Mutations in a nanobody directed at a GCN5-related N-acetyltransferase

The target is a GCN5-related N-acetyltransferase from Alphaproteobacteria, possibly a single domain of it: MEARWLDLTRRTLPGLAQERGWPVTADHCFQRILLDAACGGCWYDHVEGRPAYARADAALLARAVALAEGAITGEVDLHALNRRSIAWRKARR

The starting binder is a nanobody, numbered sequentially along its chain: EVQLVESGGGLVQTGDSLRLSCAASGSIFGIVYEAWFRQAPGKQRELVARVIGESITDYADFAKVRFTISRDTAKQTVYLQMSSLRPEDTAVYYCAVYRNKKYYWGQGTQVTVSS

Computed backbone of the complex, before any changes:
Amino acid sequence: MEARWLDLTRRTLPGLAQERGWPVTADHCFQRILLDAACGGCWYDHVEGRPAYARADAALLARAVALAEGAITGEVDLHALNRRSIAWRKARR
Amino acid sequence: EVQLVESGGGLVQTGDSLRLSCAASGSIFGIVYEAWFRQAPGKQRELVARVIGESITDYADFAKVRFTISRDTAKQTVYLQMSSLRPEDTAVYYCAVYRNKKYYWGQGTQVTVSS
Repeated sequence: MEARWLDLTRRTLPGLAQERGWPVTADHCFQRILLDAACGGCWYDHVEGRPAYARADAALLARAVALAEGAITGEVDLHALNRRSIAWRKARR
Repeated sequence: EVQLVESGGGLVQTGDSLRLSCAASGSIFGIVYEAWFRQAPGKQRELVARVIGESITDYADFAKVRFTISRDTAKQTVYLQMSSLRPEDTAVYYCAVYRNKKYYWGQGTQVTVSS
């Protein structure tokens, strides 16, 4: 699961970003968006410690991977998830 | 640099099956997806199928039922299994990889389906 997550966020999603017109291109940006979506909020509030993929419980990481795969297939709207992630982080405190 | 060599094309009859192979050599680092395209005489080159990342497959509508793309990572080879072939499947079939915002193409293999 961790290796799949890293391959999705470091190679596959960044490599598709231009073709898809996605709002972000860097690995840590995809990781932010997808982990926040899987948590339903800023993932820092849900995962203790770093790196997130090693500290997240298996169910959380599986949801994040499923969201990444859904973005590739078109079932998941990455623009909407990015807007949600930004909104949660602006509201934080 | 990556080089792609297609094989397995030929002349077959309507209803036959055929498996195309695409062997990759050179550097495969950073490939985002592998794909099969086809181009019939007088038509634009069109996507048939692709494998994105580790295992996600994507098919053109005409291919969804009759064609299967697969990968053998150990052999650095991508396959297109074609079944229930029809005369309209007659085309040059091209293997491609997408990397660094560019396609890299093989030479193509001819598939001809007679009625």

All structures and binding outcomes here are predictions drawn from modelled interfaces, not measurements.

The starting design serves as the template for the first step, Y33F. In the binder's CDR1, Y33 packs against target L16 and E19 and hydrogen bonds to E19. The Y33F variant is predicted to be a weaker binder than the template. Phenylalanine keeps the contact with L16 but loses E19, which suggests that the tyrosine hydroxyl secures the ring against this carboxylate.

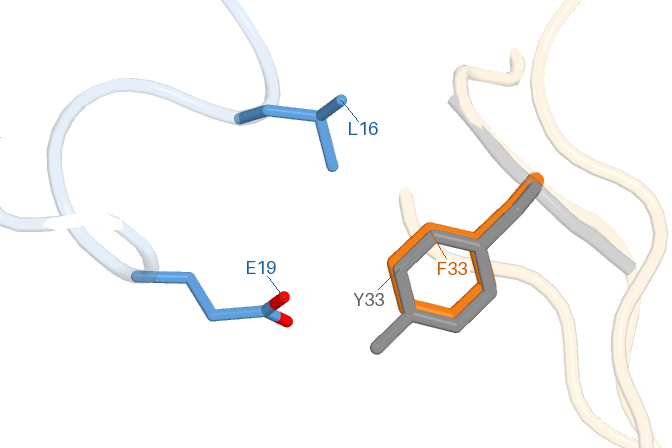
Y33F beside target L16 and E19, with the old side chain in gray, the new one in orange and target residues in blue. Only one of the repeated predictions is pictured each time, with dashes for its possible hydrogen bonds; the text counts only contacts that most of the models share.

The next step, Y103I, replaces a CDR3 tyrosine that only grazes target E19. The variant is computed to engage the target less strongly than the template. I103 makes no persistent target contact, and binder Y33 stops packing against E19, so Y103 may help organize the residues around that glutamate.

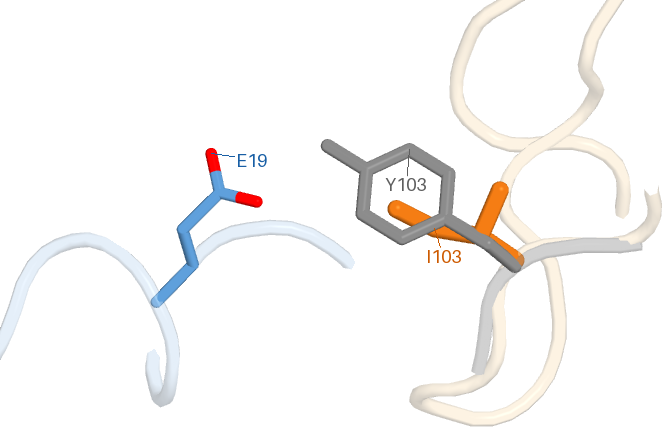
Y103I beside target E19.

Y98E alters another CDR3 tyrosine, in light contact with target G15 and E19. When it is introduced into the template, predicted binding declines sharply. No reliable pose emerges. A carboxylate placed near E19 could be repelled, and the loss of the ring may also matter.

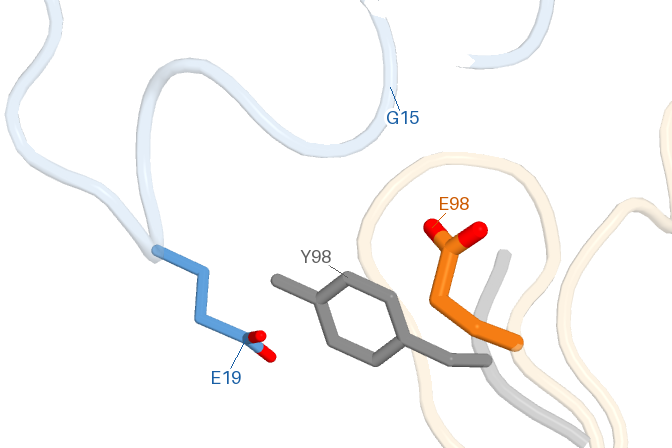
Y98E laid onto the template's pose, near target G15 and E19.

V32S changes the CDR1 valine that rests against target G15 and L16. In the model, this mutation seems to hurt binding severely, and the complex has no dependable arrangement. Glycine leaves a helix surface exposed, and a small polar serine probably covers it and the adjacent leucine less well than valine does.

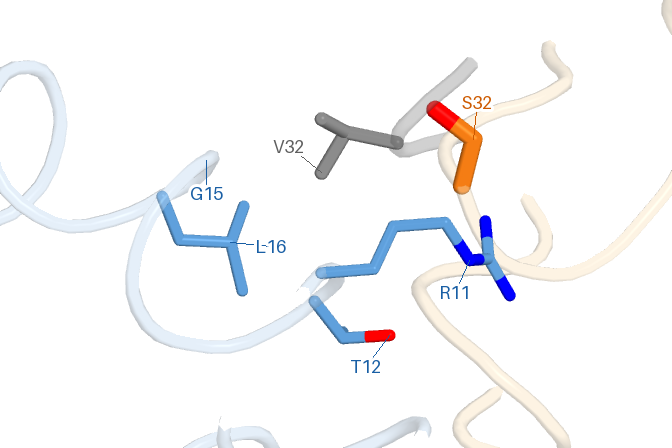
V32S laid onto the template's pose, near target R11, T12, G15 and L16.

Y98P returns to the tyrosine that brushes target G15 and E19. Set against the template, the variant's predicted binding is far weaker, and its placement is uncertain. Proline removes the aromatic ring and restricts the backbone, either of which could disturb CDR3.

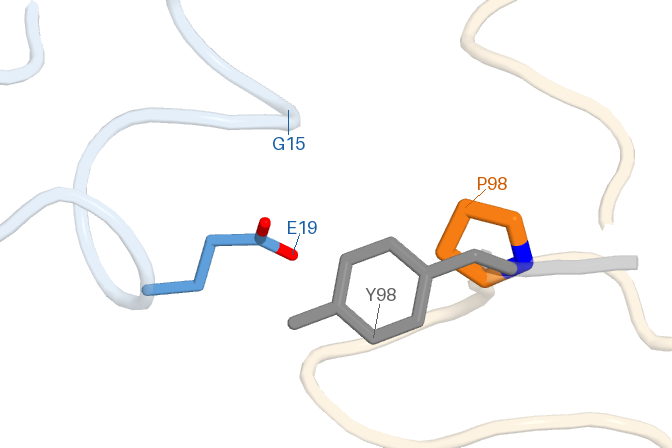
Y98P beside target G15 and E19.

Y98K puts a positive charge in place of the same tyrosine, next to target G15 and E19. For this binder, the modelled association is disfavored relative to the template. K98 forms a salt bridge with E19 and a hydrogen bond to the G15 backbone, but binder K101 loses its contacts with target Q18. Complementary charge may explain why lysine fares better than glutamate or proline, although it does not make up for the tyrosine.

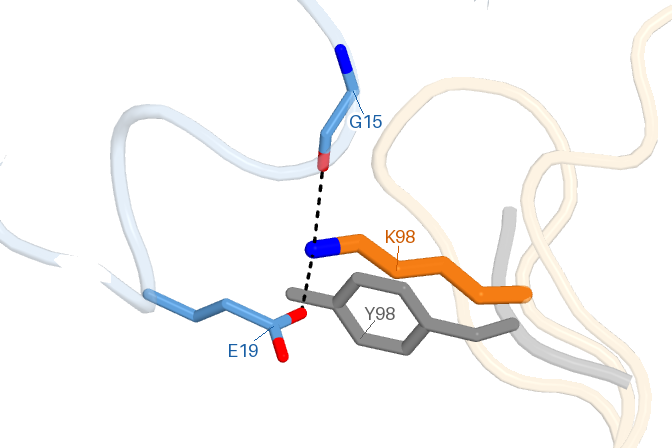
Y98K beside target G15 and E19.

In CDR2, G53E adds a side chain where glycine just reaches target R11 and T12. The G53E variant is predicted to be a much weaker binder than the template. It yields no trustworthy pose despite the nearby arginine, perhaps because the loop needs the small size or backbone freedom of glycine.

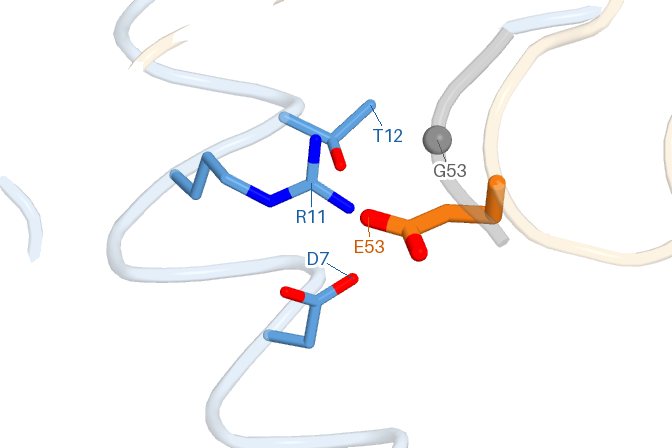
G53E laid onto the template's pose, near target D7, R11 and T12.

I31L changes a CDR1 residue whose backbone hydrogen bonds to target R11. The variant is computed to engage the target far less strongly than the template, with no settled pose. A backbone contact does not explain such sensitivity to an isomer, though the branching of isoleucine may help shape the loop.

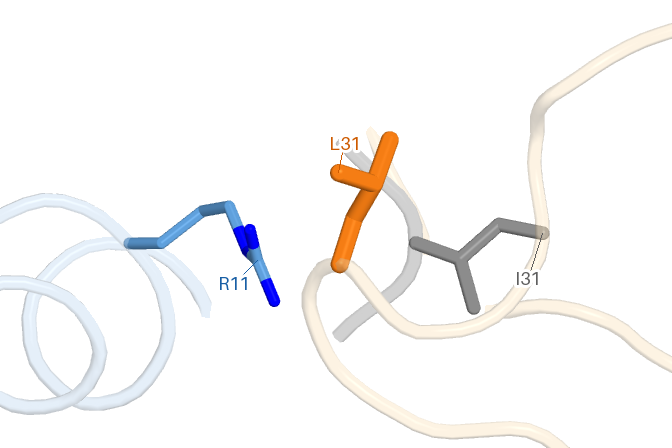
I31L beside target R11.

S55D replaces a CDR2 serine at the fringe of target R4. When it is introduced into the template, predicted binding improves. D55 forms a salt bridge with R4, so the gain plausibly comes from turning a marginal contact into a charge pair. S55D is carried forward in the template.

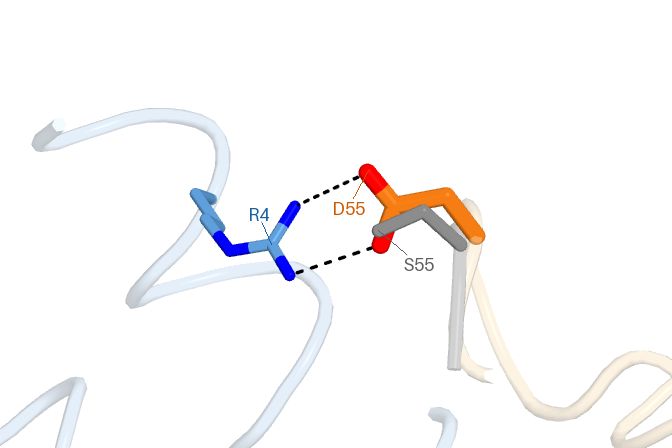
S55D beside target R4.

I31Y places an aromatic ring on the residue whose backbone bonds to target R11. The mutation seems to hurt modelled binding greatly. The backbone hydrogen bond survives, but binder Y33 no longer packs against target E19, suggesting that the side chain at 31 influences how the rest of CDR1 sits.

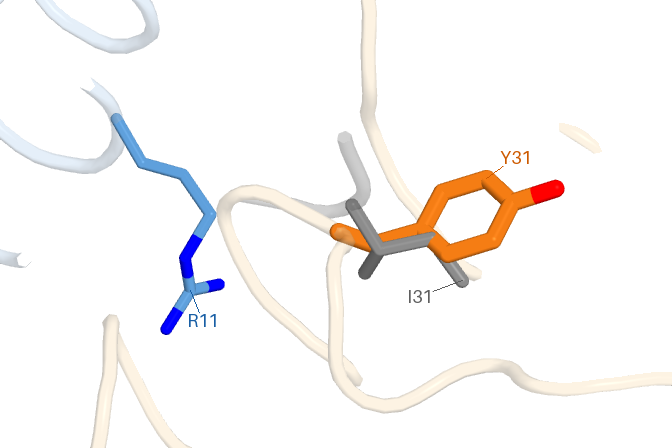
I31Y beside target R11.

Y33H substitutes a smaller polar ring for the tyrosine that packs against target L16 and E19 and hydrogen bonds to the latter. Compared with the template, predicted binding is far weaker. H33 hardly reaches either residue. Binder V32 gains packing on target T12 and binder Y103 gains a hydrogen bond to E19, but these apparently cannot replace the reach and hydroxyl of Y33.

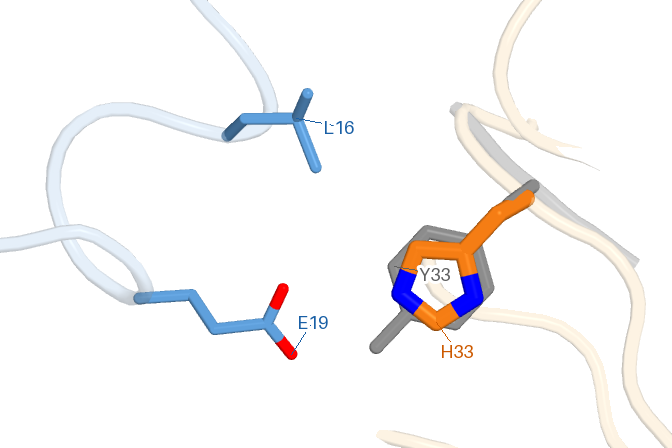
Y33H beside target L16 and E19.

K101N changes the CDR3 lysine that packs against and hydrogen bonds to target Q18. For this binder, the computed association is favored over the template. N101 preserves both interactions, and binder Y98 now packs against target E19. The shorter, neutral amide may satisfy Q18 while letting the loop settle closer. K101N joins S55D in the template.

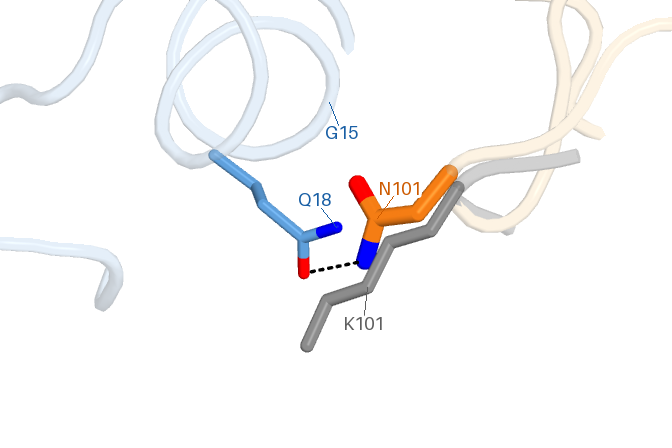
K101N beside target G15 and Q18.

N101M then replaces that asparagine, with its packing and hydrogen bond to target Q18. The N101M variant is predicted to be a much weaker binder than the template. Methionine still lies against Q18 but loses the hydrogen bond. Since lysine and asparagine both provide it, this polar interaction appears to be important.

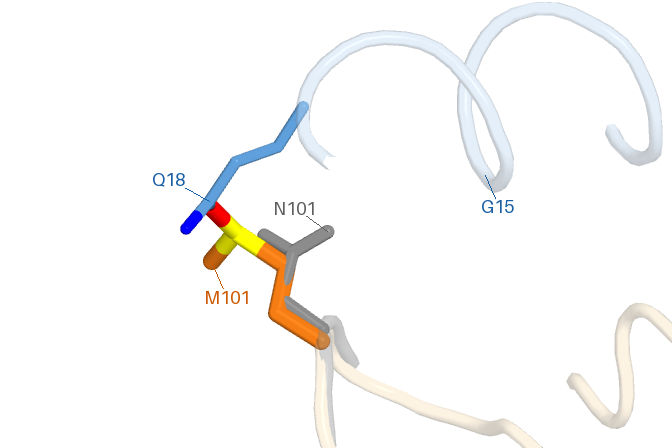
N101M beside target G15 and Q18.

I56W enlarges a CDR2 side chain that sits against target E69 and I72. The variant is computed to engage the target less strongly than the template. W56 retains those contacts and extends to target R4 and L8, while binder E54 comes close to the like-charged target D7. That repulsion, or the strain of fitting a large ring, may outweigh the extra packing.

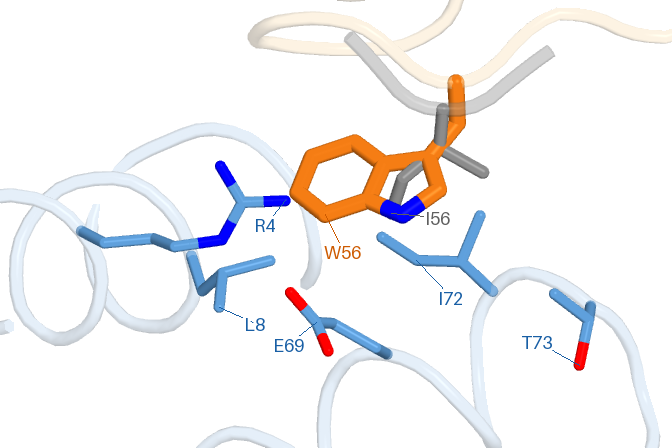
I56W among target R4, L8, E69, I72 and T73.

E54S replaces the CDR2 glutamate that forms a salt bridge with target R4. When it is introduced into the template, predicted binding holds about steady. S54 hydrogen bonds to R4, which may suffice with binder D55 next door to supply a negative charge. The template keeps E54.

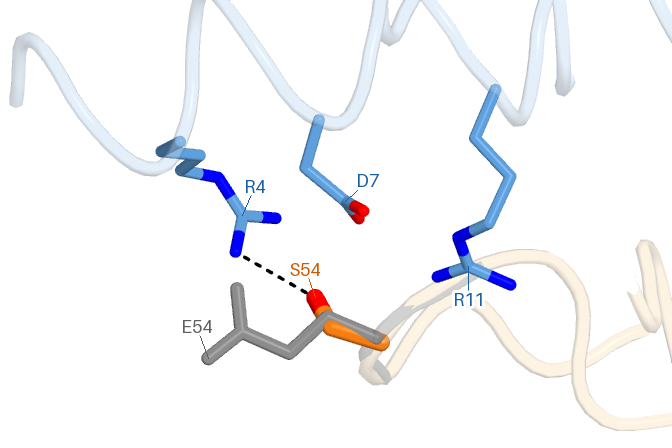
E54S beside target R4, D7 and R11.

G53S puts a small polar side chain on the glycine that skims target R11 and T12. In the model, this mutation seems to hurt binding badly. S53 hydrogen bonds to target R4 and T12 and packs against T12, but the salt bridge from binder E54 to R4 disappears. Because E54S gives up that bridge at little apparent cost, the likelier cause is that a side chain at 53 displaces the loop, as may also happen with G53E.

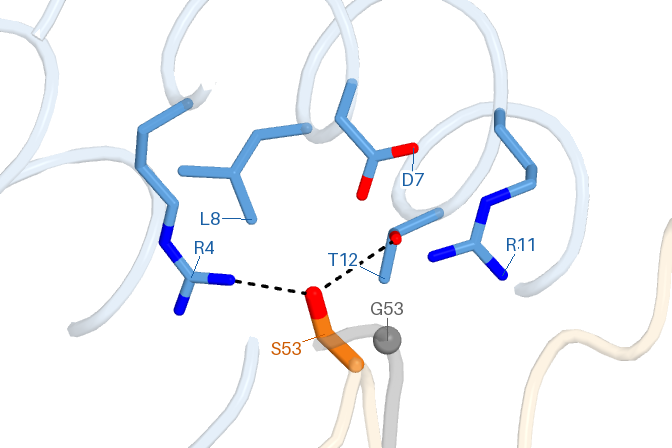
G53S among target R4, D7, L8, R11 and T12.

Y98S shortens the tyrosine that, in the current template, packs against target E19. Relative to the template, predicted binding is far weaker. S98 has no lasting contact with the target. Together with the other substitutions here, this suggests that the bulk of the ring matters and that a hydroxyl alone cannot stand in for it.

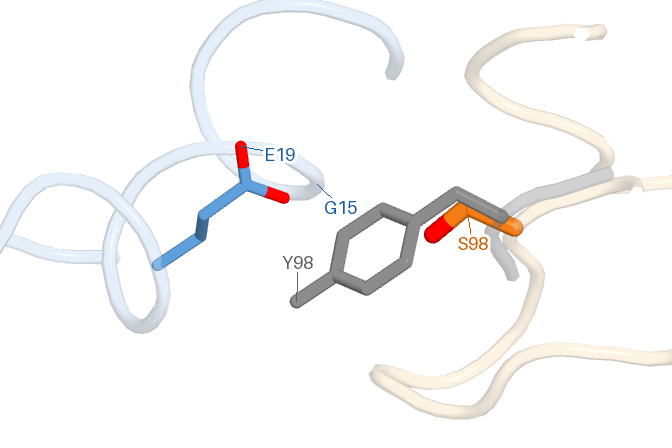
Y98S beside target G15 and E19.

I31Q introduces an amide at the CDR1 position whose backbone bonds to target R11. For this binder, the modelled association is strongly disfavored relative to the template. The nanobody adopts a different pose, with the Q31 backbone bonded to target R63 instead. As with leucine and tyrosine, the result suggests that isoleucine helps hold CDR1 in the shape this site requires.

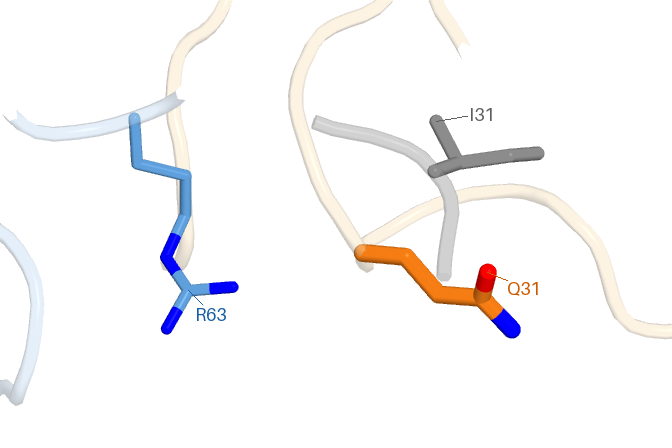
I31Q beside target R63, with the template laid onto the new pose.

The best design overall carries S55D and K101N. It has a confidently modelled interface and is predicted to bind far better than the starting nanobody.

Its sequence is: EVQLVESGGGLVQTGDSLRLSCAASGSIFGIVYEAWFRQAPGKQRELVARVIGEDITDYADFAKVRFTISRDTAKQTVYLQMSSLRPEDTAVYYCAVYRNNKYYWGQGTQVTVSS

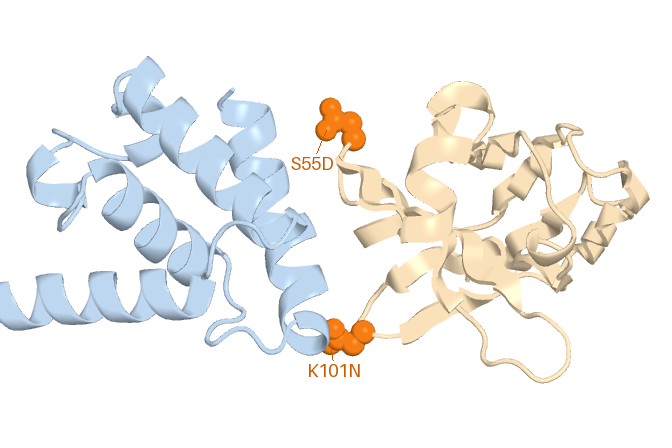
The final complex, with the target in pale blue, the binder in pale orange and the side chains that differ from the start as orange spheres.

Against this helical site, the predictions favor a binder that surrounds target E19 with tyrosines. Binder Y33 packs against L16 and E19 and hydrogen bonds to the glutamate, Y98 packs against it, and Y103 adds a hydrogen bond in the final design. Binder R50 also forms a salt bridge with E19, though it lies near the like-charged target R20 and remains untested. Target G15 and L16 suit the compact hydrophobic V32, and target Q18 favors a hydrogen-bonding partner at binder position 101, with asparagine the best of those tried.

In CDR2, the predictions favor aspartate at 55 to pair with target R4, while 54 accepts glutamate or serine. Binder I52 and I56 cover target I72, and I56 also meets E69. Isoleucine at 31 and glycine at 53 are best retained, probably for the loop shapes they allow. The changes to avoid are replacing the tyrosines around E19, making position 32 small and polar, removing the hydrogen bond to Q18, and adding bulk at 53 or 56, even where it creates new contacts.